# Mutating a minibinder against a Burkholderia BON domain

The target was a BON domain-containing protein from Burkholderia, represented by a sequence that may be just one of its domains. The binding site covered a helical face and the neighbouring strands and loops.

Target sequence: MKSDATLGRDVEQELSRDPAGAAIAIEAADGVVTLTGTVDSMAERRAACGAAWSVKGVREVVDRLTVS

Starting binder, 80 residues: MSKKEKKQLKAIEKIAEELFKKEEKKILEEMAQKKQISENESFAVFDQALRRKAKENDYDIELVDLVLDEYEEVFAELFQ

The two are predicted to dock like this:
């Protein structure tokens, strides 16, 4: 069973594979991952959400990213 | 593309078509009411819904991305 802290770190690690991921704040609770921050494009927004969805243990992703 | 991947892609496309019908109906109703709606946010709702369904079925995320690429154009055309 994965803790919220471990889930958040796993998502952070997955997002770090893309340089844009460094600008994204991640919070995890009960399998729900919330992404906040700013990305440069809709493509980066989509990629970040997709990466979060891919992490084992994630049940839902809340997308609070903005595109600048 | 393998036979297994083609079968999975067809399944994802069927789910996407069902989800798009729901989003399209909502979008067209909001346009008829002259509400301001965002193409990017409408697509994001669809994107999230498809990814949720894909997670439930353990579908390959690369195949999901291929279908999402197709629908970016579909959403763009709907909003022109």
């Amino acid at each position: 069973m994965k803790s919220d802290a471990t889930l958040g770190r796993d998502v952070e690690q997955e997002l770090s594979r893309d340089p844009a991921g460094a600008a994204i704040a991640i919070e995890a609770a009960d399998g729900v991952v919330t992404l906040t921050g700013t990305v440069d494009s809709m493509a980066e927004r989509r990629a970040a959400c997709g990466a979060a969805w891919s992490v084992k243990g994630v049940r839902e992703v809340v997308d609070r990213l903005t595109v600048s | 593309m393998s036979k297994k991947e083609k079968k999975q892609l067809k399944a994802i496309e069927k789910i996407a078509e069902e989800l798009f019908k729901k989003e399209e109906k909502k979008i067209l109703e909001e346009m008829a009411q002259k509400k301001q709606i965002s193409e990017n946010e409408s697509f994001a709702v669809f994107d999230q819904a498809l990814r949720r369904k894909a997670k439930e079925n353990d579908y390959d995320i690369e195949l999901v991305d291929l279908v999402l690429d197709e629908y970016e154009e579909v959403f763009a055309e709907l909003f022109q």

The binder's second helix reached across the target's Met42, Arg45, Trp53 and Glu60, while its third helix faced the target's Arg46 and Ser54. All structures and binding effects here are computed predictions, plausible estimates rather than measurements. Each trial mutated the best binder so far, called the parent, and was compared with it.

## Trial 1: Arg51 to Trp

Note that Arg51 to Trp was expected to weaken the complex. In the second helix, Arg51 had rested against the target's Gly50 and Trp53, close to the like charge of its Arg46. Tryptophan removed that charge, but the variant could not be placed reliably on the target, so the cause of the loss was unclear.

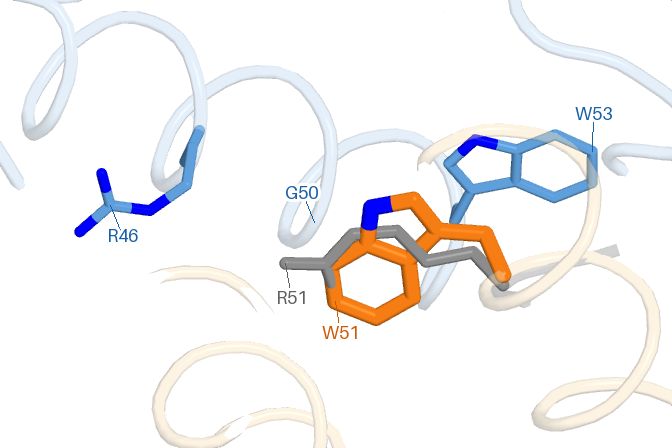
Arg51 to Trp near the target's Arg46, Gly50 and Trp53, with the old side chain gray, the new one orange and target residues blue. The close-ups each come from a single predicted structure, whose polar contacts are dashed; a bond that most other predictions lack is treated as absent in the text.

## Trial 2: Leu68 to Tyr

The thing to know about Leu68 to Tyr is that it greatly weakened the predicted interaction. Leu68, in the third helix, had only grazed the target's Arg46. The variant had no dependable binding pose, perhaps because the larger ring did not fit there.

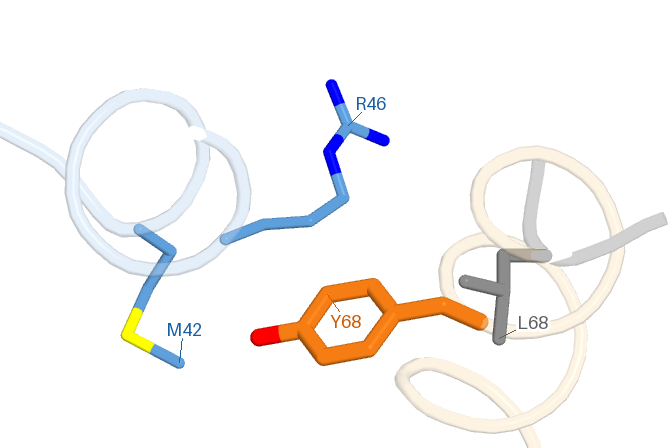
Leu68 to Tyr, with the target's Met42 and Arg46.

## Trial 3: Asp65 to Arg

In predicted binding, the Asp65 to Arg variant was impaired. The binder's Asp65 had held the target's Arg46 through a salt bridge and a backbone hydrogen bond. Reversing the charge probably replaced attraction with repulsion, although the variant's position was too uncertain to show this.

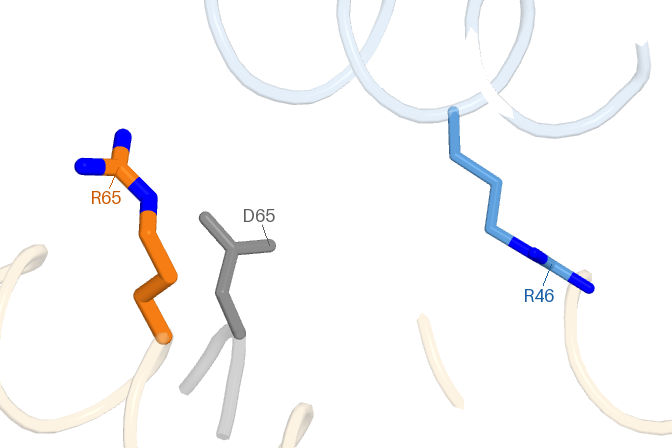
Asp65 to Arg, with the target's Arg46.

## Trial 4: Arg52 to Lys and Lys55 to Thr

Engineered into the parent together, Arg52 to Lys and Lys55 to Thr loosened predicted binding. Both original side chains had lain against the target's Trp53. Arg52 had also paired with the target's Glu60, and Lys55 had hydrogen-bonded to the backbone of its Trp53 and Val55. No reliable pose emerged. Threonine may have been too short to reach that backbone, but the two mutations' effects could not be separated.

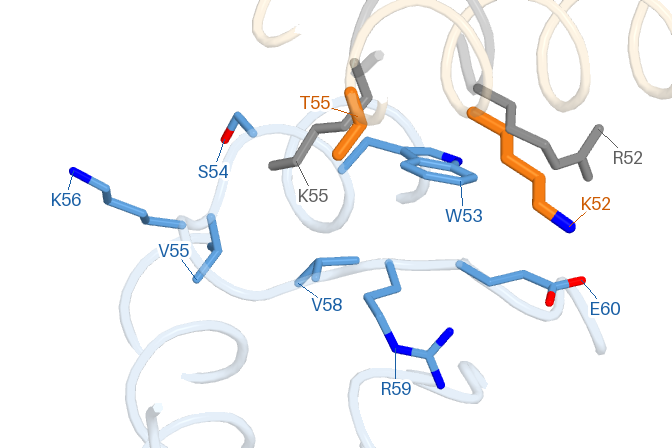
Arg52 to Lys and Lys55 to Thr, with target residues including Trp53, Val55 and Glu60.

## Trial 5: Glu72 to Asp

The Glu72 to Asp variant was classed as roughly preserving predicted affinity. The shorter acid kept the salt bridge to the target's Arg46. Around it, the binder's Phe43 came to rest on Arg46, Arg51 no longer sat near that like charge, and Asp65 lost its bonds to it. These shifts may have offset one another, and the starting design remained the parent.

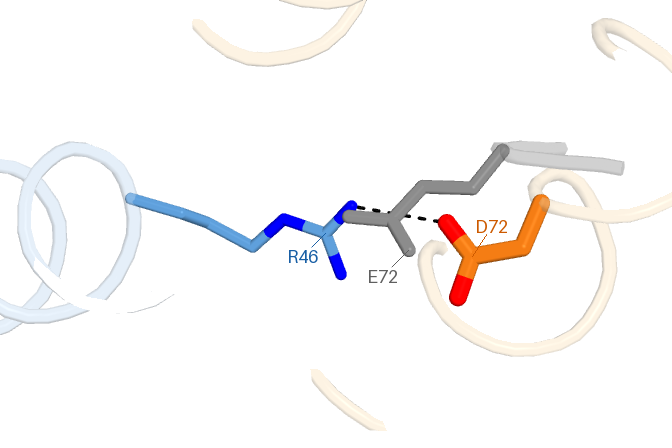
Glu72 to Asp, with the target's Arg46.

## Trial 6: Arg51 to Asn

Arg51 to Asn was expected to weaken the complex. The variant had no well-defined placement, but a small polar side chain would probably cover less of the target's Gly50 and Trp53 than arginine had. As with tryptophan, removing the positive charge near the target's Arg46 was not sufficient in this parent.

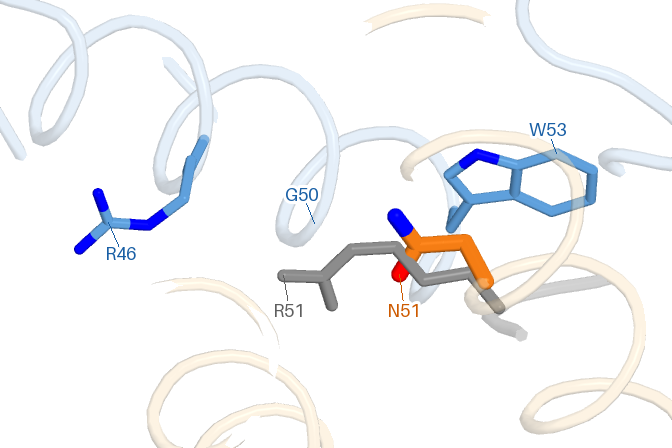
Arg51 to Asn, with the target's Arg46, Gly50 and Trp53.

## Trial 7: Ile61 to Leu

The point about Ile61 to Leu is that it greatly strengthened the predicted interaction. In the third helix, Ile61 had touched only the target's Ser54, whereas leucine reached both Ser54 and Trp53. The binder's Arg52 also settled against the target's Glu60. Leucine branches farther from the backbone and suits helices better than isoleucine, which may have improved the fit. This variant became the parent.

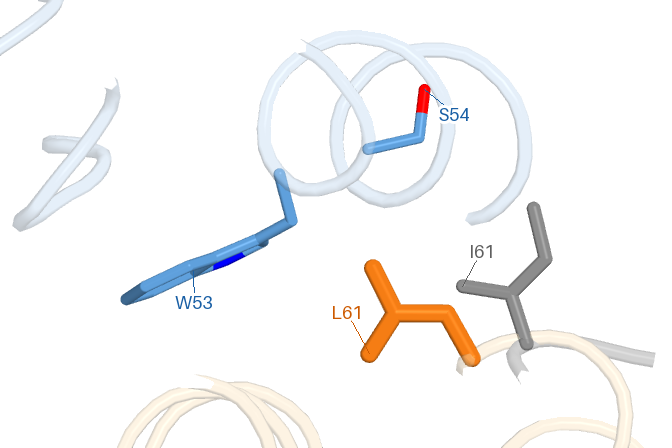
Ile61 to Leu, with the target's Trp53 and Ser54.

## Trial 8: Gln48 to Asn and Arg51 to Trp

As for binding, the variant combining Gln48 to Asn with Arg51 to Trp was predicted to be improved. Asn48 kept the hydrogen bond to the backbone of the target's Val61 but gave up glutamine's hydrogen bond and packing with the target's Trp53. Trp51 covered the target's Gly50 and Trp53 without placing a positive charge near its Arg46. The binder's Arg52 and Leu61 lost their newly gained packing.

A flat ring plausibly suits the surface left open by a glycine. Yet the same tryptophan had fared worse in trial 1, so any benefit from it apparently depended on Leu61, Asn48 or both. The pair was carried forward.

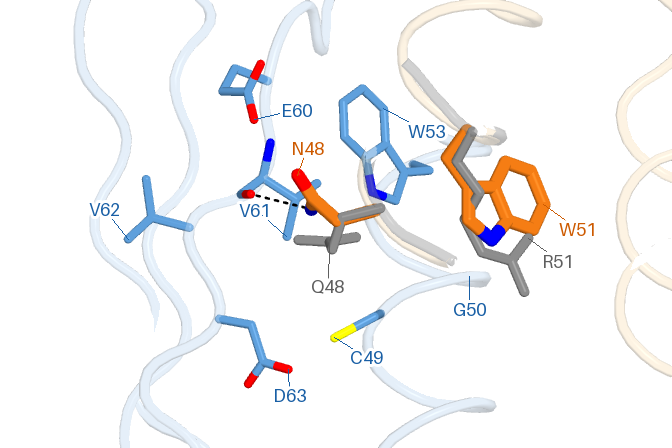
Gln48 to Asn and Arg51 to Trp, with target residues including Gly50, Trp53 and Val61.

## Trial 9: Glu41 to Lys

Introduced into the parent, Glu41 to Lys sharply loosened predicted binding. Glu41, in the second helix, had formed a salt bridge with the target's Arg45. Lysine could not replace that bond and would probably repel the arginine, consistent with the absence of a convincing pose.

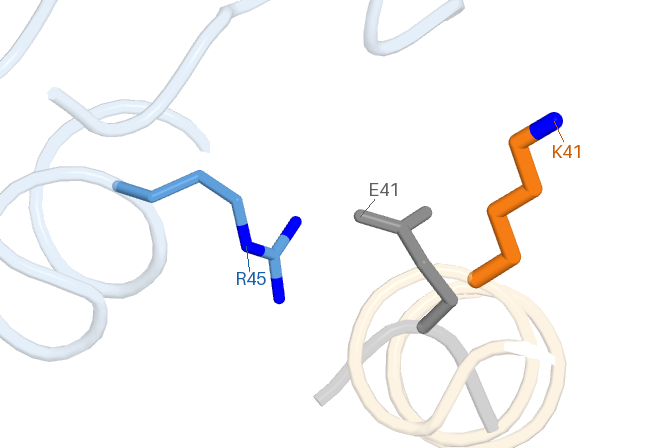
Glu41 to Lys, with the target's Arg45.

## Trial 10: Asn40 to Phe and Glu41 to Trp

The variant carrying Asn40 to Phe and Glu41 to Trp was rated as strongly lowering predicted affinity. Asn40 had nestled against the target's Met42, beside the bridge from Glu41 to the target's Arg45. The variant's placement was unreliable. Loss of the acid, crowding by the rings, or both could have been responsible.

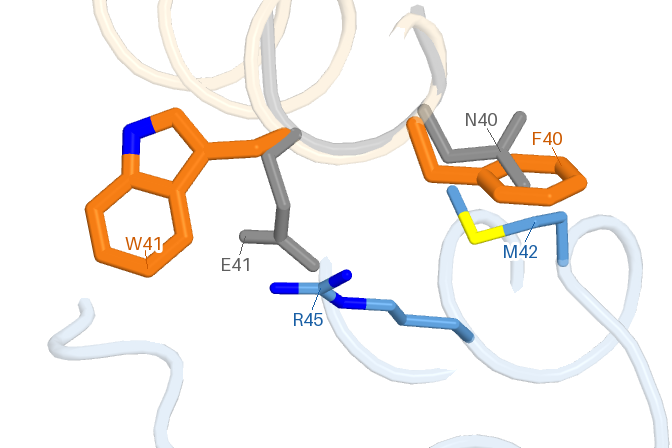
Asn40 to Phe and Glu41 to Trp, laid onto the parent's pose, with the target's Met42 and Arg45.

## Trial 11: Arg52 to Leu and Lys55 to Arg

Together, Arg52 to Leu and Lys55 to Arg were expected to weaken the complex greatly. Leucine could not reproduce Arg52's salt bridge to the target's Glu60, and arginine may have fitted poorly where Lys55 had bonded to the target's backbone. With two changes and no trustworthy pose, neither explanation was established.

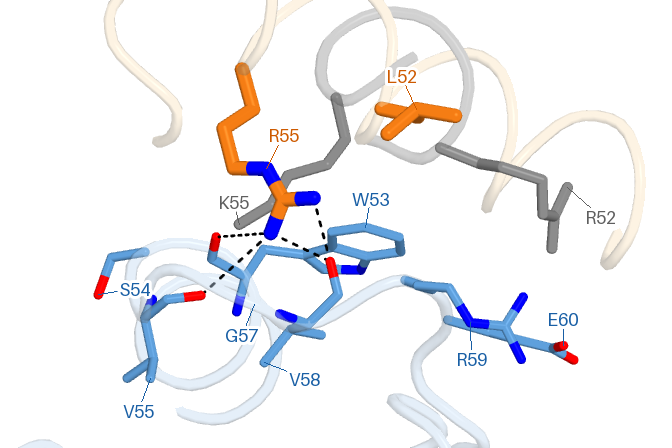
Arg52 to Leu and Lys55 to Arg, with target residues including Trp53, Val55 and Glu60.

## Trial 12: Asn40 to Asp

What matters about Asn40 to Asp is that it severely weakened the predicted interaction. Aspartate is nearly the same size as asparagine, yet the variant found no settled position. A charge may have been unwelcome against the target's nonpolar Met42, where the neutral amide had packed.

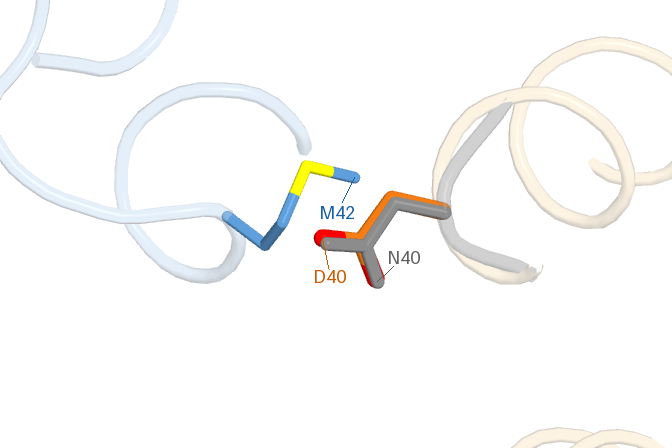
Asn40 to Asp, laid onto the parent's pose, with the target's Met42.

## Trial 13: Asn48 to Tyr

In predicted binding, the Asn48 to Tyr variant was heavily impaired, and its pose was uncertain. Asparagine, like glutamine before it, had hydrogen-bonded to the backbone of the target's Val61. A bulky ring probably could not meet that strand in the way either amide had.

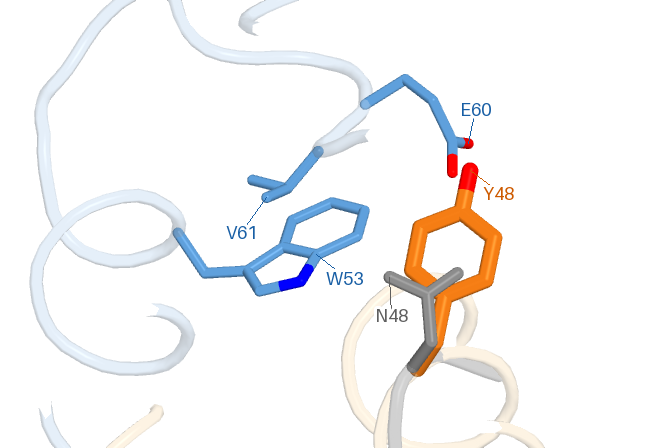
Asn48 to Tyr, laid onto the parent's pose, with the target's Trp53, Glu60 and Val61.

## Trial 14: Asp69 to Leu

Built into the parent, Asp69 to Leu greatly loosened predicted binding. The third-helix aspartate had formed a salt bridge with the target's Arg46, which leucine merely brushed. The binder's Phe43 gained packing on Arg46, and Asp65 lost its backbone hydrogen bond to it. Both side effects had accompanied the neutral result in trial 5, so the missing charge at position 69 was the likelier cause.

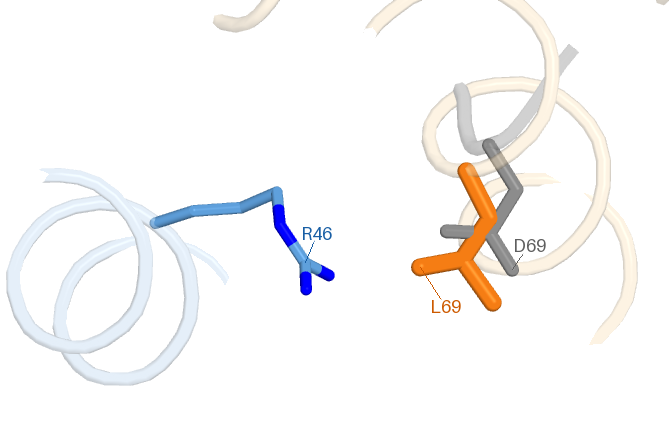
Asp69 to Leu, with the target's Arg46.

## Trial 15: Arg52 to Leu and Glu72 to Asp

The variant with Arg52 to Leu and Glu72 to Asp was classed as sharply lowering predicted affinity. It gave no dependable pose. Asp72 had been tolerated alone, although in an earlier parent, so suspicion fell mainly on the loss of Arg52, which had joined packing on the target's Trp53 with a salt bridge to its Glu60.

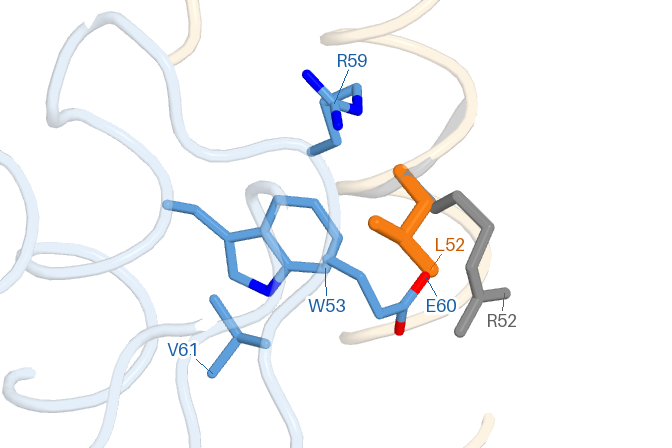
Arg52 to Leu, laid onto the parent's pose, with the target's Trp53, Arg59, Glu60 and Val61.

## Trial 16: Glu73 to Pro

Note that Glu73 to Pro was expected to strengthen the complex. Neither residue made a lasting contact with the target, so the contacts did not explain the gain. Proline often bends or ends a helix and might have adjusted the third helix just beyond Glu72. This variant became the parent.

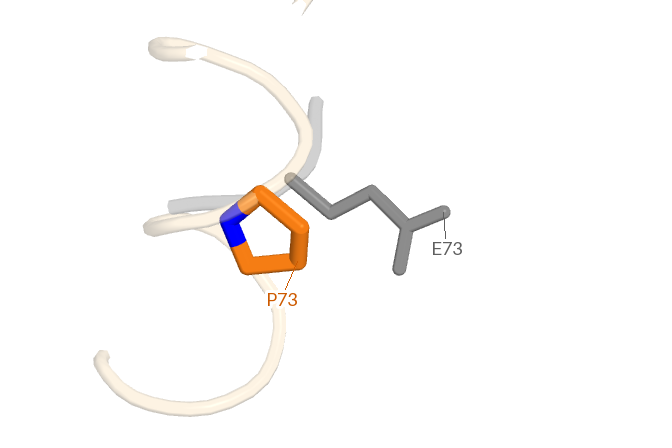
Glu73 to Pro, with no target residue close enough to be drawn.

## Trial 17: Leu61 to Tyr and Glu72 to Gln

The thing to know about Leu61 to Tyr with Glu72 to Gln is that the pair greatly weakened the predicted interaction. In this parent, Leu61 lightly touched the target's Trp53 and Ser54, while Glu72 lay against its Arg46 and formed a salt bridge. No reliable pose remained. Tyrosine may have been too large, and glutamine lacked the charge, but neither was tested alone.

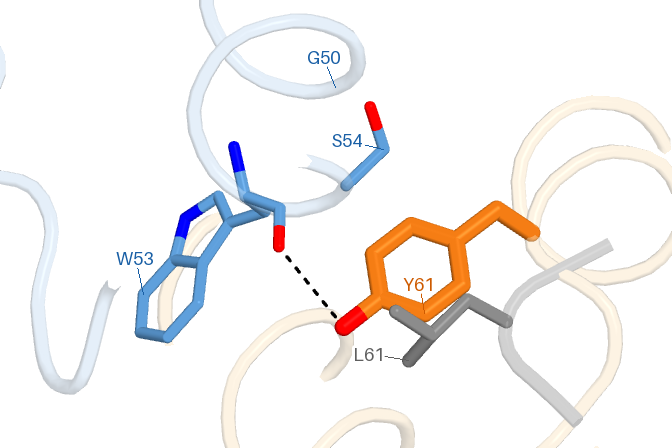
Leu61 to Tyr, with the target's Gly50, Trp53 and Ser54.

## Trial 18: Glu39 to Val and Asn40 to Asp

Binding was predicted to be impaired in the variant with Glu39 to Val and Asn40 to Asp. Glu39 had leaned on the target's Met42, whereas valine made no persistent contact. In this parent, Asn40 had packed against the target's Met42, Arg45 and Val67 and hydrogen-bonded to Arg45. Aspartate kept only the Met42 contact. This agreed with trial 12, although valine may have shared in the loss.

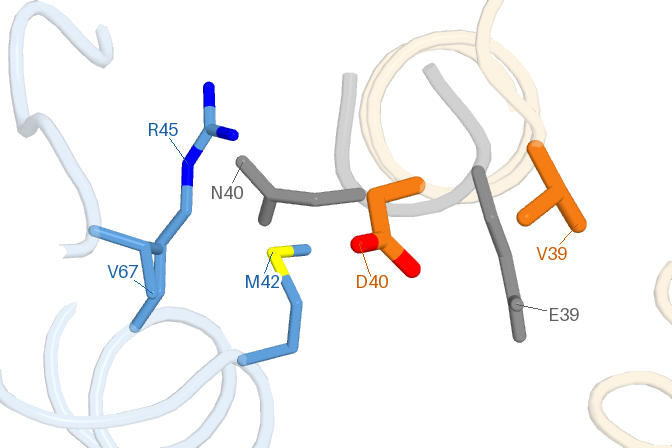
Glu39 to Val and Asn40 to Asp, with the target's Met42, Arg45 and Val67.

## The final design

The best design was the variant from trial 16, carrying Gln48 to Asn, Arg51 to Trp, Ile61 to Leu and Glu73 to Pro. It was predicted to bind far better than the starting design, with a confidently modelled interface.

Final sequence: MSKKEKKQLKAIEKIAEELFKKEEKKILEEMAQKKQISENESFAVFDNALWRKAKENDYDLELVDLVLDEYEPVFAELFQ

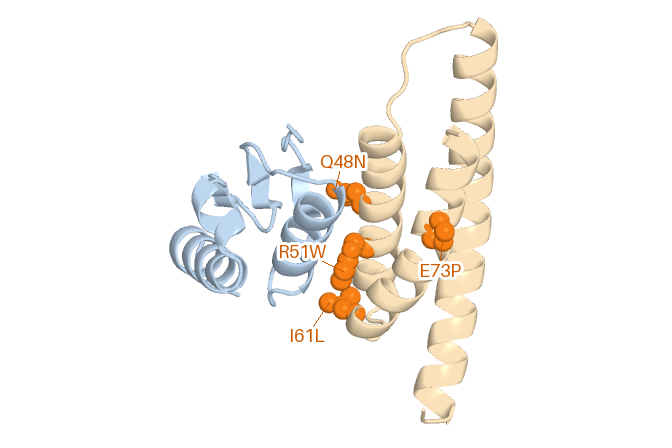
The final complex, with the target pale blue, the binder pale orange and side chains that differ from the start as orange spheres.

## What the target wants from a binder

The predictions favored acids facing the target's arginines: Glu41 for Arg45, and Asp65, Asp69 and either Glu72 or Asp72 for Arg46. The binder's Phe43 and Leu68 added packing around Arg46, while neutral Asn40 suited the patch formed by the target's Met42, Arg45 and Val67.

Around the target's Trp53, they favored long basic side chains, with Arg52 reaching the target's Glu60 and Lys55 bonding to its backbone. Position 48 suited an amide able to bond to the backbone of the target's Val61. Leucine was preferred at position 61, although its direct contact ended up slight. Trp51 covered the target's Gly50 and Trp53 but was favored only alongside Asn48 and Leu61, and Pro73 helped without steady contact.

The predictions argued against removing or reversing the acidic charges, placing aspartate at position 40, or putting tyrosine at 48 or 68. Every variant that replaced Arg52 or Lys55, or put an aromatic ring at 40, 41 or 61, also fared worse, although each carried a second mutation.